# Problems in Antibody Recognition: A DUF433 Domain-Containing Protein

The target is a bacterial DUF433 domain-containing protein: MIDRITANPRILGGKPIIRGTRLSVEFILDLLASDVTEEEILEDYSHLTKDDIHACLRYAARSCKNEIYVEFGSVAA

The starting binder is an antibody Fv, with VH and VL each numbered sequentially from 1: VH: EVKLVESGGGLVKPGGSLKLSCTASGISIRHLYLSWVRQIPEKRLEWVASIDHEGFAEYPDSVKGRFTISRDNVRNILYLQMSSLRSEDTALYYCARGMDLRYWGQGTLVTVSS VL: DIVMTQAAFSNPVTLGTSASISCRSTKSVVDFNGKTFLYWYLQKPGQSPQLLIYQLSNRFSGVPDRFSSSGSGTDFTLRISRVEAEDVGVYYCAQSLNEPTTFGGGTKLEIK

In silico complex, binder last:
């Protein structure tokens, strides 16, 4: 399960990526948010596994842990 | 229906240049992994270029430095710019989708001859 | 680079019988997760290649169950039970474990 997500400063400027690939956590999340299914992702990116996609989700969830969003009043355009 | 259609093939002299296009319909190429594969008449298939969603390209040594793959995500077109063409580049050129080449176009013929 | 080797012709088969097409790789095409990156493509006369089998044994959408594939990390076999006239063409194996992706030279299926 463990260290499927890594960063390499020479790859995508150090964005979190799936180990051994150039696929960022951000890219996988954007696909899922665009209604691309896990199965469809694995069809186009066949070197990935379900565990790799789930690792991206867990990484994102962990990044949100203990973060507090504070909105400064109502936003005036 | 998803379709890939190649164009831009033709007859060209050794040392010449040619730009191939692969037009996709029924799907946006924005997030796809895309490749060019060529087929020497009646026989061998050879991968010649791939490009990922970020524009990172890879090539075999046989074409590296002479061919450039690129993508126009707005027009939904994949390109292959070929330069310094040689007779051994004569082939039917296909575009293909996915890291495992799941979907193929019909191909466009490039003939390099004096 | 991983070299994929196929015989250029299969033994001719009678319609309705079984055919086998072999493929060998110079290195294992199995990744550290045990996934086998072996693929089979069919090119029918006058057509572009079409995917038949992905990742060793999975039939692509629309491929009849009379097509099957098995093998080890370096030796692979495509089996076609009950061969039909529409099965005529050239069968290519390929690997995508390591770049560059490489193809076998193709095996032409012949019918008696």
């Amino acid at each position: 399960m463990i260290d499927r997500i890594t960063a390499n400063p020479r790859i995508l400027g150090g964005k979190p990526i799936i180990r051994g690939t150039r696929l960022s956590v951000e890219f996988i999340l954007d696909l899922l948010a665009s209604d691309v299914t896990e199965e469809e992702i694995l069809e186009d990116y066949s070197h990935l596994t379900k565990d790799d996609i789930h690792a991206c989700l867990r990484y994102a969830a962990r990044s949100c842990k203990n973060e507090i969003y504070v909105e400064f009043g109502s936003v005036a355009a | 229906e998803v379709k890939l259609v190649e164009s831009g093939g033709g007859l060209v002299k050794p040392g010449g240049s040619l730009k191939l296009s692969c037009t996709a319909s029924g799907i946006s190429i924005r997030h796809l992994y895309l490749s060019w594969v060529r087929q020497i008449p009646e026989k061998r298939l050879e991968w010649v270029a791939s490009i990922d969603h970020e524009g990172f390209a890879e090539y075999p040594d046989s074409v590296k430095g002479r061919f450039t793959i690129s993508r126009d995500n707005v027009r939904n077109i994949l390109y292959l710019q070929m330069s310094s063409l040689r007779s051994e580049d004569t082939a039917l050129y296909y575009c293909a989708r996915g890291m495992d080449l799941r979907y193929w176009g019909q191909g466009t013929l490039v003939t390099v001859s004096s | 680079d991983i070299v994929m080797t196929q015989a250029a012709f299969s033994n001719p088969v009678t319609l309705g019988t079984s055919a086998s097409i072999s493929c060998r790789s110079t290195k294992s095409v199995v990744d550290f997760n045990g996934k086998t990156f072996l693929y089979w493509y069919l090119q029918k006369p006058g057509q572009s290649p079409q995917l038949l089998i992905y990742q060793l044994s999975n039939r692509f959408s629309g491929v009849p169950d009379r097509f099957s594939s098995s093998g080890s990390g370096t030796d692979f076999t495509l089996r076609i039970s009950r061969v039909e006239a529409e099965d005529v063409g050239v069968y290519y194996c390929a690997q995508s474990l390591n770049e560059p992706t490489t193809f076998g030279g193709g095996t032409k299926l012949e019918i008696k």

All structures and binding outcomes here are computed predictions; none has been measured.

## Trial 1: VH positions 56 and 98

Two replacements are made in VH: F to W at position 56 and G to Y at position 98. F56, in CDR-H2, packs against the target's R22. G98, in CDR-H3, only grazes the target's D44. Identify the impact of the pair on the predicted binding strength of this binder.

Result: Predicted binding strength decreases, by a large margin, and the baseline stays as it is. The variant's modelled pose is too uncertain to read contacts from. Both new side chains are bulkier, so crowding is a plausible cause, but the trial cannot say which one matters more.

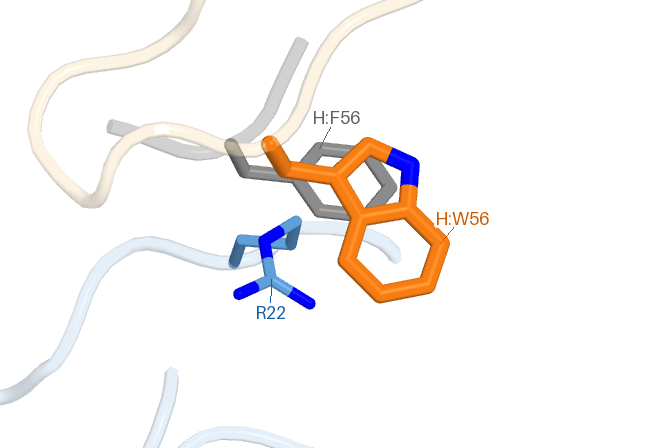
VH F to W at position 56, laid onto the earlier design's pose, with the old side chain in gray, the new one in orange and the target's R22 in blue. In every panel, a dashed line is a polar contact in that particular model; the text counts only contacts that most of the models share.

## Trial 2: VH position 32

The replacement is L to F at position 32 of VH. L32 sits in CDR-H1, where it makes slight contact with the target's D44 and Y45. Pick the right word for the variant's predicted binding: stronger or weaker?

Result: Weaker, according to the prediction, so the baseline keeps L32. No reliable pose comes with this variant, so the contacts do not explain the loss. The larger aromatic ring may simply fit poorly here.

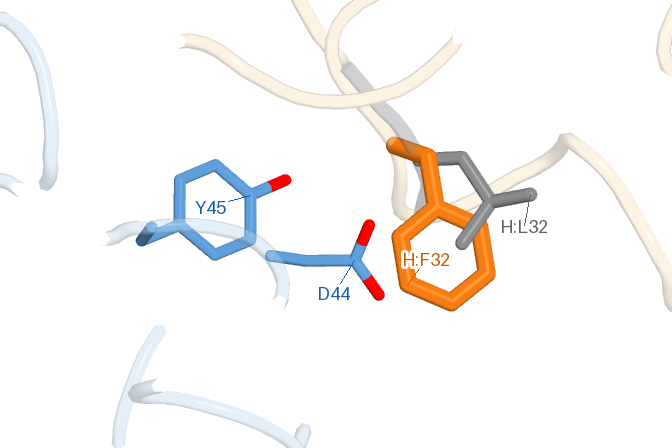
VH L to F at position 32, shown with the target's D44 and Y45.

## Trial 3: VH position 32 again

The same residue, L32, with its light touch on D44 and Y45, is now changed from L to P. Does the variant hold on to the target more tightly?

Result: Seemingly not; its predicted grip loosens, and the baseline is unchanged. P32 still skims D44 and Y45, but the neighborhood shifts. VH H31 loses its packing against the target's F27 and L31, while VH S28 gains a hydrogen bond to E40 and VH I29 packs against L31 and D44. Proline's rigid ring probably reshapes the loop, and the new contacts do not seem to make up for the old ones.

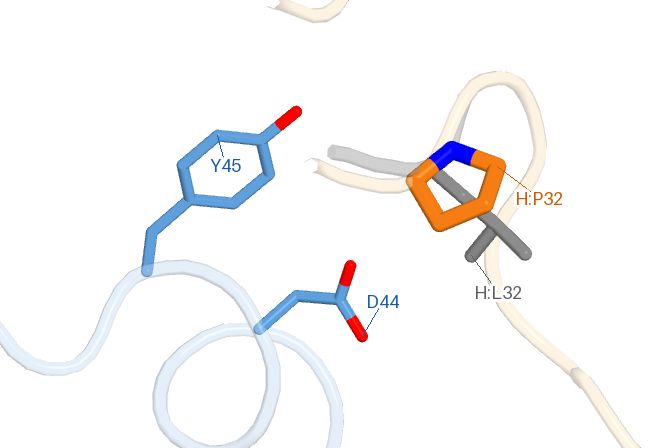
VH L to P at position 32, shown with the target's D44 and Y45.

## Trial 4: VL position 35

The replacement is K to R at position 35 of VL. K35 lies in CDR-L1, and its side chain hydrogen-bonds to the backbone of the target's L48. Identify the impact on predicted binding strength.

Result: Predicted binding strength increases, and R35 joins the baseline. The arginine side chain now hydrogen-bonds to the backbone of H47 instead. Both residues are long and positively charged, but arginine has more groups able to form hydrogen bonds, which may be the advantage.

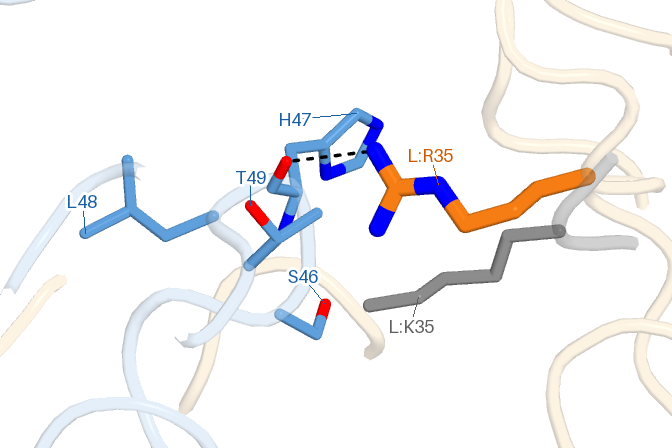
VL K to R at position 35, shown with the target's S46, H47, L48 and T49.

## Trial 5: VH position 97 and VL position 35

Two replacements come together: R to S at position 97 of VH and R to L at position 35 of VL. R97, in CDR-H3, forms a salt bridge with the target's D44. R35 hydrogen-bonds to the backbone of H47. Pick the right word for the variant's predicted binding: stronger or weaker?

Result: Weaker, and by a wide predicted margin; the baseline keeps both arginines. The model gives no dependable pose. Serine has no charge to offer D44, and leucine's side chain cannot hydrogen-bond, so either loss could contribute.

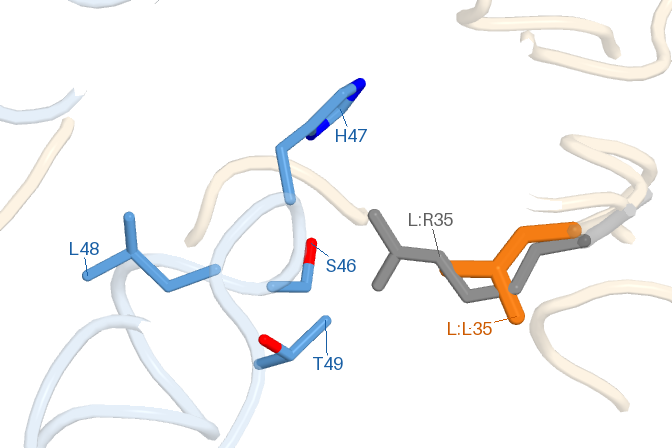
VL R to L at position 35, laid onto the earlier design's pose, with the target's S46, H47, L48 and T49.

## Trial 6: VH position 102 and VL position 35

The replacements are R to L at position 102 of VH and R to Y at position 35 of VL. R102, in CDR-H3, packs against the target's E43 and hydrogen-bonds through its side chain to E43's backbone. R35 hydrogen-bonds to the backbone of H47. Does the variant hold on to the target more tightly?

Result: Seemingly not; its predicted grip loosens greatly, and the baseline stands. L102 still rests against E43, and Y35 packs against T49. VH D100 gains a hydrogen bond to S46. Even so, the hydrogen bonds of both arginines disappear, which probably costs more than the new contacts return.

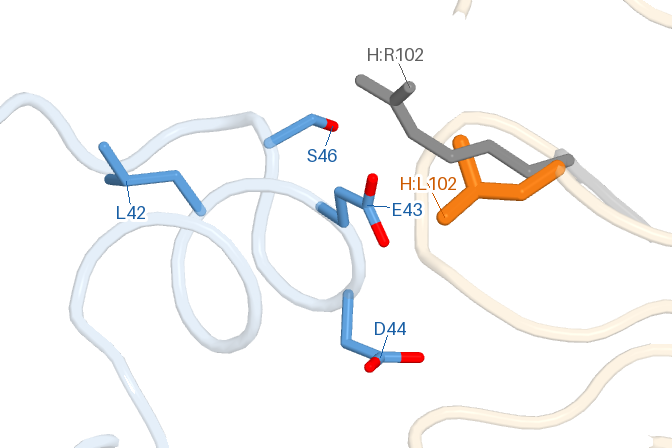
VH R to L at position 102, shown with the target's L42, E43, D44 and S46.

## Trial 7: VH positions 56 and 102

Two VH replacements are made: F to D at position 56 and R to L at position 102. F56 packs against the target's R22; R102 packs against E43 and hydrogen-bonds to its backbone. Identify the impact of the pair on predicted binding strength.

Result: Predicted binding strength decreases, and neither replacement is kept. D56 touches R22 and forms a salt bridge with it. L102 packs against E43 and D44 but has lost the hydrogen bond, while VH D100 trades its packing against S46 for a hydrogen bond. The extra salt bridge apparently does not repay the loss of the aromatic ring and the arginine together.

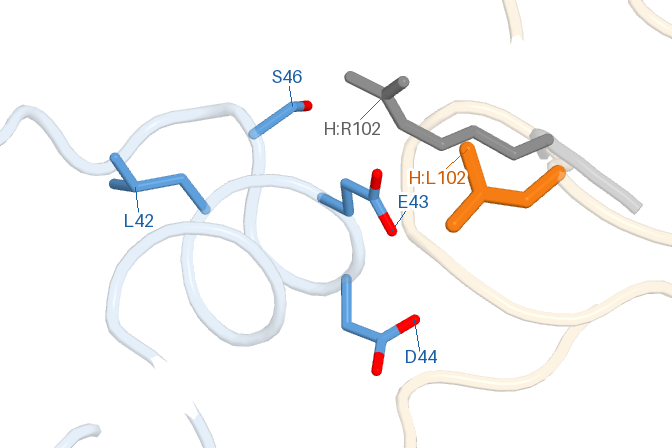
VH R to L at position 102, shown with the target's L42, E43, D44 and S46.

## Trial 8: VH position 98 and VL position 37

The replacements are G to Y at position 98 of VH and F to Q at position 37 of VL. G98 just reaches the target's D44. F37, in CDR-L1, packs against H47. Pick the right word for the variant's predicted binding: stronger or weaker?

Result: Weaker, with a large predicted drop, so the baseline is unchanged. The pose is again too unsure to interpret. Tyrosine adds much bulk where glycine had none, and glutamine gives up an aromatic surface; the trial does not separate the two.

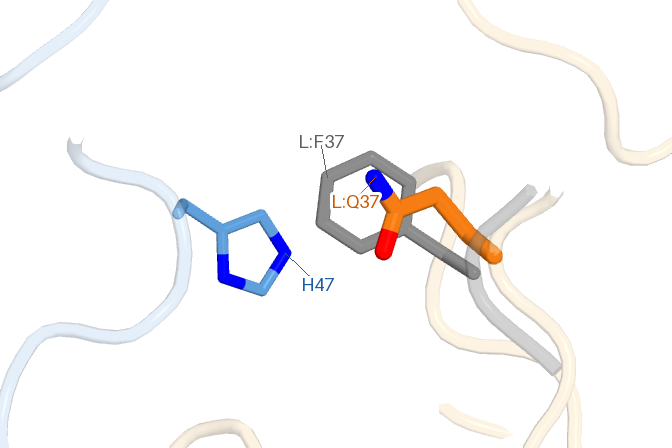
VL F to Q at position 37, laid onto the earlier design's pose, with the target's H47.

## Trial 9: VH position 99 and VL position 35

The replacements are M to H at position 99 of VH and R to N at position 35 of VL. M99, in CDR-H3, shares a backbone-to-backbone hydrogen bond with the target's D44 and packs against Y45 and H47. R35 hydrogen-bonds to the backbone of H47. Does the variant hold on to the target more tightly?

Result: Seemingly not; its predicted grip loosens, and the baseline remains. H99 keeps the backbone bond and the packing against H47 but loses Y45. N35 merely brushes T49, and the backbone bond from VL S96 to H47 is gone. VH R97 gains a salt bridge with E43 and VH D100 a hydrogen bond to S46. Asparagine is shorter and uncharged, which may explain why it cannot stand in for arginine.

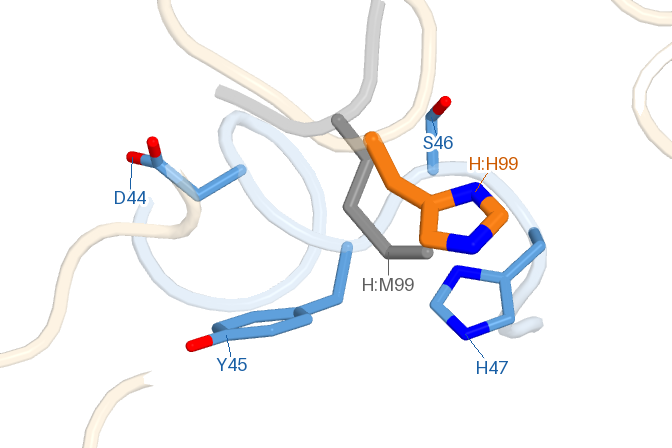
VH M to H at position 99, shown with the target's D44, Y45, S46 and H47.

## Trial 10: VH position 56

The replacement is F to Q at position 56 of VH, where F56 packs against the target's R22. Identify its impact on predicted binding strength.

Result: Predicted binding strength decreases, and F56 stays in the baseline. Q56 has only faint contact with L12 and R22. Nearby, VH D52 loses its salt bridge with R22, VH E54 its packing against L12, and VH H31 its packing against F27. H31 now meets V36, while VH L32 and Y33 gain contacts with D44. Without an aromatic ring, position 56 probably holds R22 less well.

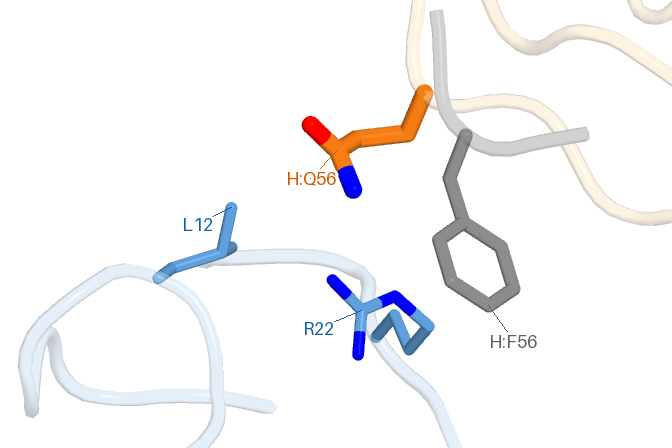
VH F to Q at position 56, shown with the target's L12 and R22.

## Trial 11: VH position 99 and VL position 35

The replacements are M to H at position 99 of VH and R to T at position 35 of VL. M99 holds D44 through a backbone-to-backbone hydrogen bond and packs against Y45 and H47; R35 hydrogen-bonds to H47's backbone. Pick the right word for the variant's predicted binding: stronger or weaker?

Result: Weaker, by prediction, and the baseline is kept. H99 again retains the D44 bond and H47 but not Y45. T35 makes no lasting contact, and VL S96 loses its backbone bond to H47. New bonds from VH R97 and Y103 to E43, and from VH D100 to S46, do not rescue the design. Threonine is probably too short to do arginine's work.

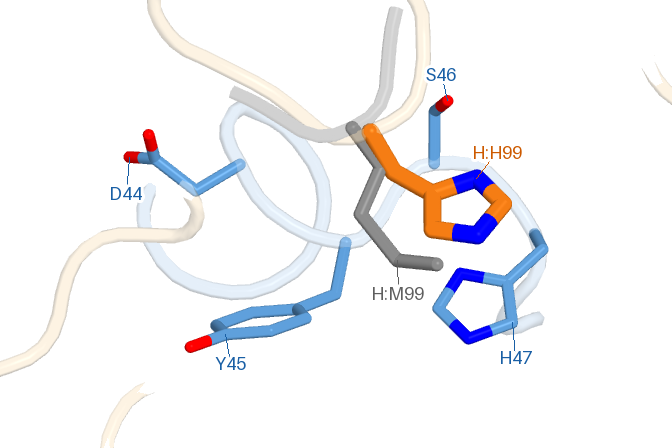
VH M to H at position 99, shown with the target's D44, Y45, S46 and H47.

## Trial 12: VH position 54 and VL position 99

The replacements are E to D at position 54 of VH and E to L at position 99 of VL. E54, in CDR-H2, packs against the target's L12. E99, in CDR-L3, has no lasting contact with the target. Does the variant hold on to the target more tightly?

Result: Seemingly yes, in the prediction, and both replacements enter the baseline. D54 still packs against L12 and adds a salt bridge with R22, a natural pairing of opposite charges. L99, like E99, makes no lasting contact. The salt bridge is a likely contributor, though the share of each replacement is unresolved.

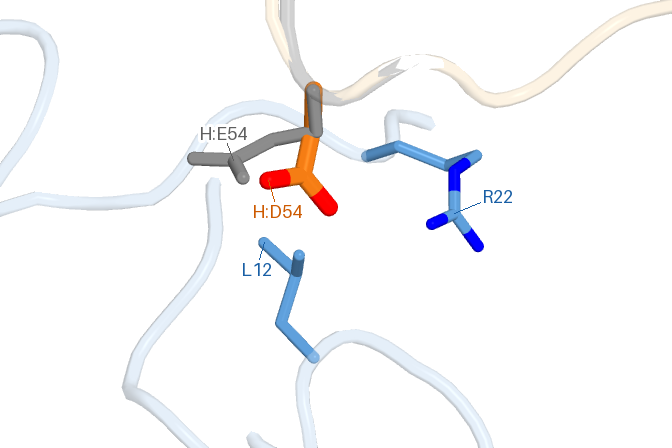
VH E to D at position 54, shown with the target's L12 and R22.

## Trial 13: VH position 32 and VL position 37

The replacements are L to I at position 32 of VH and F to L at position 37 of VL. L32 lightly meets the target's D44 and Y45, and F37 packs against H47. Identify the impact of the pair on predicted binding strength.

Result: Predicted binding strength decreases, and the baseline holds. I32 packs against D44, but L37 has no lasting contact with the target. The lost contact with H47 may matter, although the change at position 32 could also contribute.

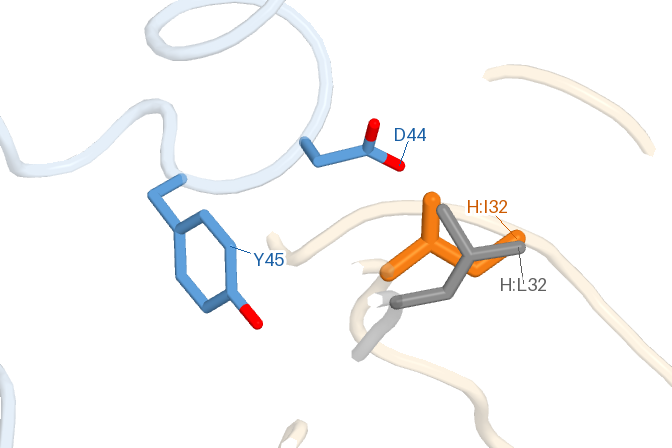
VH L to I at position 32, shown with the target's D44 and Y45.

## Trial 14: VL position 97

The replacement is L to P at position 97 of VL. L97, in CDR-L3, makes slight contact with the target's H47. Pick the right word for the variant's predicted binding: stronger or weaker?

Result: Weaker, the prediction says, so L97 stays. P97 loses touch with the target. VL S96 loses its backbone bond to H47, and VL R35 its bond to the backbone of S46. VH R97 gains a salt bridge with E43, and VL F32 packs against R19. Rigid proline may disturb the loop that positions S96.

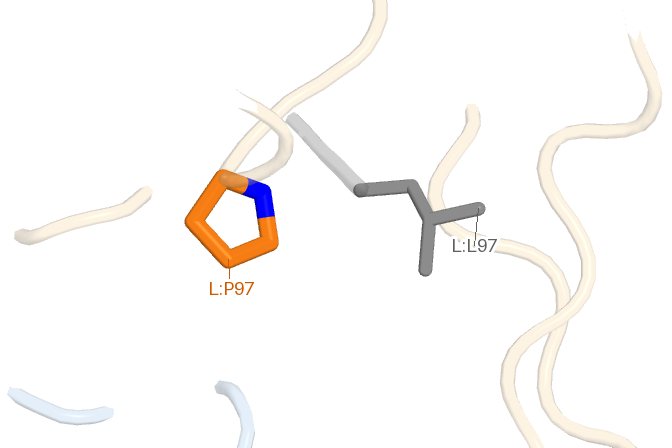
VL L to P at position 97, with the old binder laid onto the new pose and no target residue close enough to be drawn.

## Trial 15: VH position 99 and VL position 37

The replacements are M to Q at position 99 of VH and F to M at position 37 of VL. M99 has its backbone bond with the target's D44 and packs against Y45 and H47; F37 packs against H47. Does the variant hold on to the target more tightly?

Result: Seemingly yes, as predicted, and both replacements join the baseline. Q99 keeps every contact M99 had, and its side chain adds hydrogen bonds to the backbones of S46 and H47. M37 still packs against H47. Glutamine's polar side chain probably helps beside this exposed backbone, but the two replacements are not tested apart.

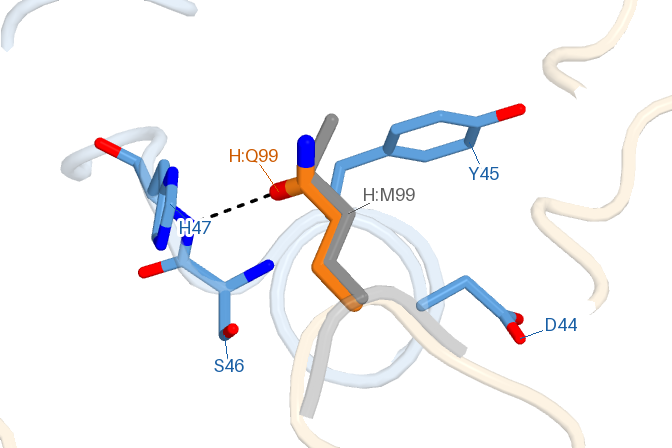
VH M to Q at position 99, shown with the target's D44, Y45, S46 and H47.

## Trial 16: VH position 54 and VL position 35

The replacements are D to G at position 54 of VH and R to Y at position 35 of VL. D54 packs against the target's L12 and forms a salt bridge with R22. R35's side chain now hydrogen-bonds to the backbones of S46, H47 and L48. Identify the impact of the pair on predicted binding strength.

Result: Predicted binding strength decreases sharply, and the baseline is unchanged. G54 has no lasting contact, and Y35 only packs against T49. VH H31 moves from F27 to V36, while VH L32 and Y33 gain contacts with D44. Glycine has no charged side chain for R22, and tyrosine does not replace arginine's hydrogen bonds; both losses probably count.

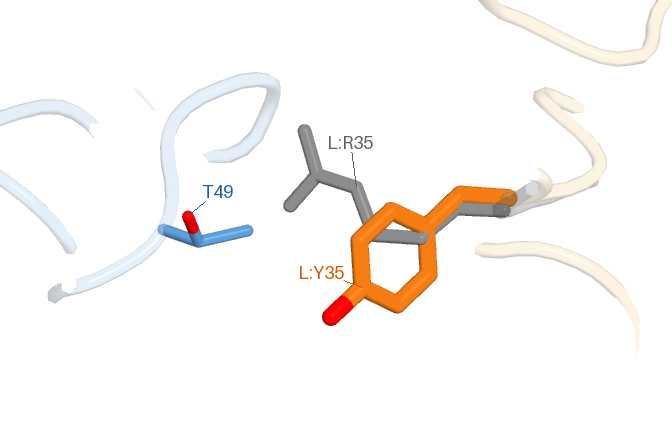
VL R to Y at position 35, with the old binder laid onto the new pose and the target's T49.

## Trial 17: VH position 53

The replacement is H to T at position 53 of VH. H53, in CDR-H2, packs against the target's F27. Pick the right word for the variant's predicted binding: stronger or weaker?

Result: Weaker, by a large predicted margin, and H53 remains. T53 actually gains local contacts: it touches F27 and Y45 and hydrogen-bonds to Y45. VH L32 and Y33 also pick up contacts with D44. However, VH D52 and D54 both lose their salt bridges with R22, which is the likeliest reason for the drop.

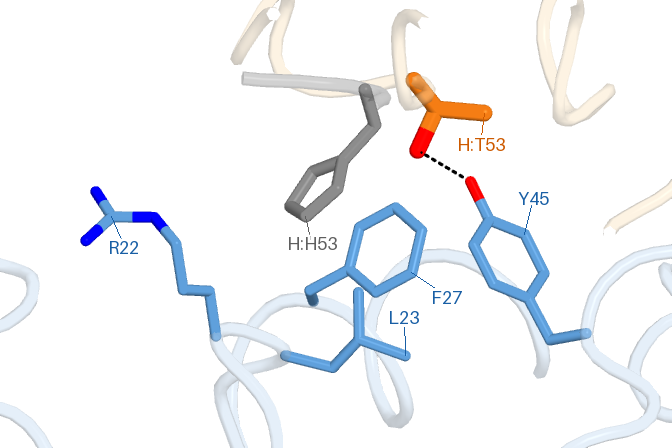
VH H to T at position 53, shown with the target's R22, L23, F27 and Y45.

## Trial 18: VH position 56

The replacement is F to L at position 56 of VH, where F56 packs against the target's R22. Does the variant hold on to the target more tightly?

Result: Seemingly not; its predicted grip loosens greatly, and F56 stays. L56 still packs against R22, while VH D54 loses its packing against L12. Leucine lacks the aromatic ring, which may matter beside a positive charge, but the modest change in contacts does not fully explain so large a drop.

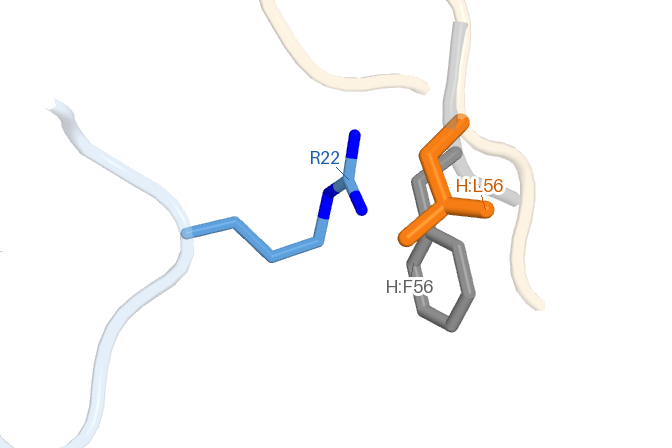
VH F to L at position 56, shown with the target's R22.

## The best design

The baseline left by trial 15 is the overall best. It carries E54D and M99Q in VH, and K35R, F37M and E99L in VL. It is predicted to bind far better than the start, with moderate confidence in its modelled interface. Its sequence is: VH: EVKLVESGGGLVKPGGSLKLSCTASGISIRHLYLSWVRQIPEKRLEWVASIDHDGFAEYPDSVKGRFTISRDNVRNILYLQMSSLRSEDTALYYCARGQDLRYWGQGTLVTVSS VL: DIVMTQAAFSNPVTLGTSASISCRSTKSVVDFNGRTMLYWYLQKPGQSPQLLIYQLSNRFSGVPDRFSSSGSGTDFTLRISRVEAEDVGVYYCAQSLNLPTTFGGGTKLEIK

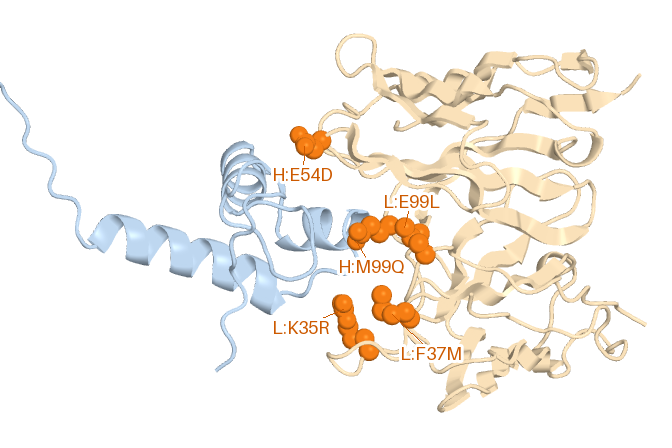
The whole final complex, with the target in pale blue, the binder in pale orange and the side chains that differ from the start as orange spheres.

## What this target wants from a binder

The predictions favor a binder that matches charge with charge and reaches the target's exposed backbone from S46 to L48.

Around the target's R22, they favor acids in CDR-H2 and an aromatic neighbor. D at VH 54 is the better acid in the one trial that compares it with E, though VL E99L came with it. F at VH 56 is best left alone: Q and L each lose on their own, and W and D lose in company. H at VH 53 also deserves keeping, since T costs both salt bridges with R22.

Facing the acidic E43 and D44, arginines at VH 97 and 102 suit the charge. Every trial that removes one loses, but always alongside another replacement, so their separate worth is uncertain.

Along the S46 to L48 backbone, VL 35 calls for a long, positive side chain that can hydrogen-bond. R beats K in a direct test, while L, Y, N and T all appear in losing pairs. Q at VH 99 is promising, and H there has only lost, though never alone. At VL 37, F and M both keep contact with H47, whereas Q and L belong to losing pairs.

Some positions mainly need protection. L at VH 32 outperforms F and P, and probably I. Bulk at VH 98 is suspect, as Y appears in two large losses. Proline at VL 97 is best avoided. L at VL 99 touches nothing lasting, so its value remains open. Finally, a new local contact is not enough by itself: several variants gain one and are still predicted to bind less well.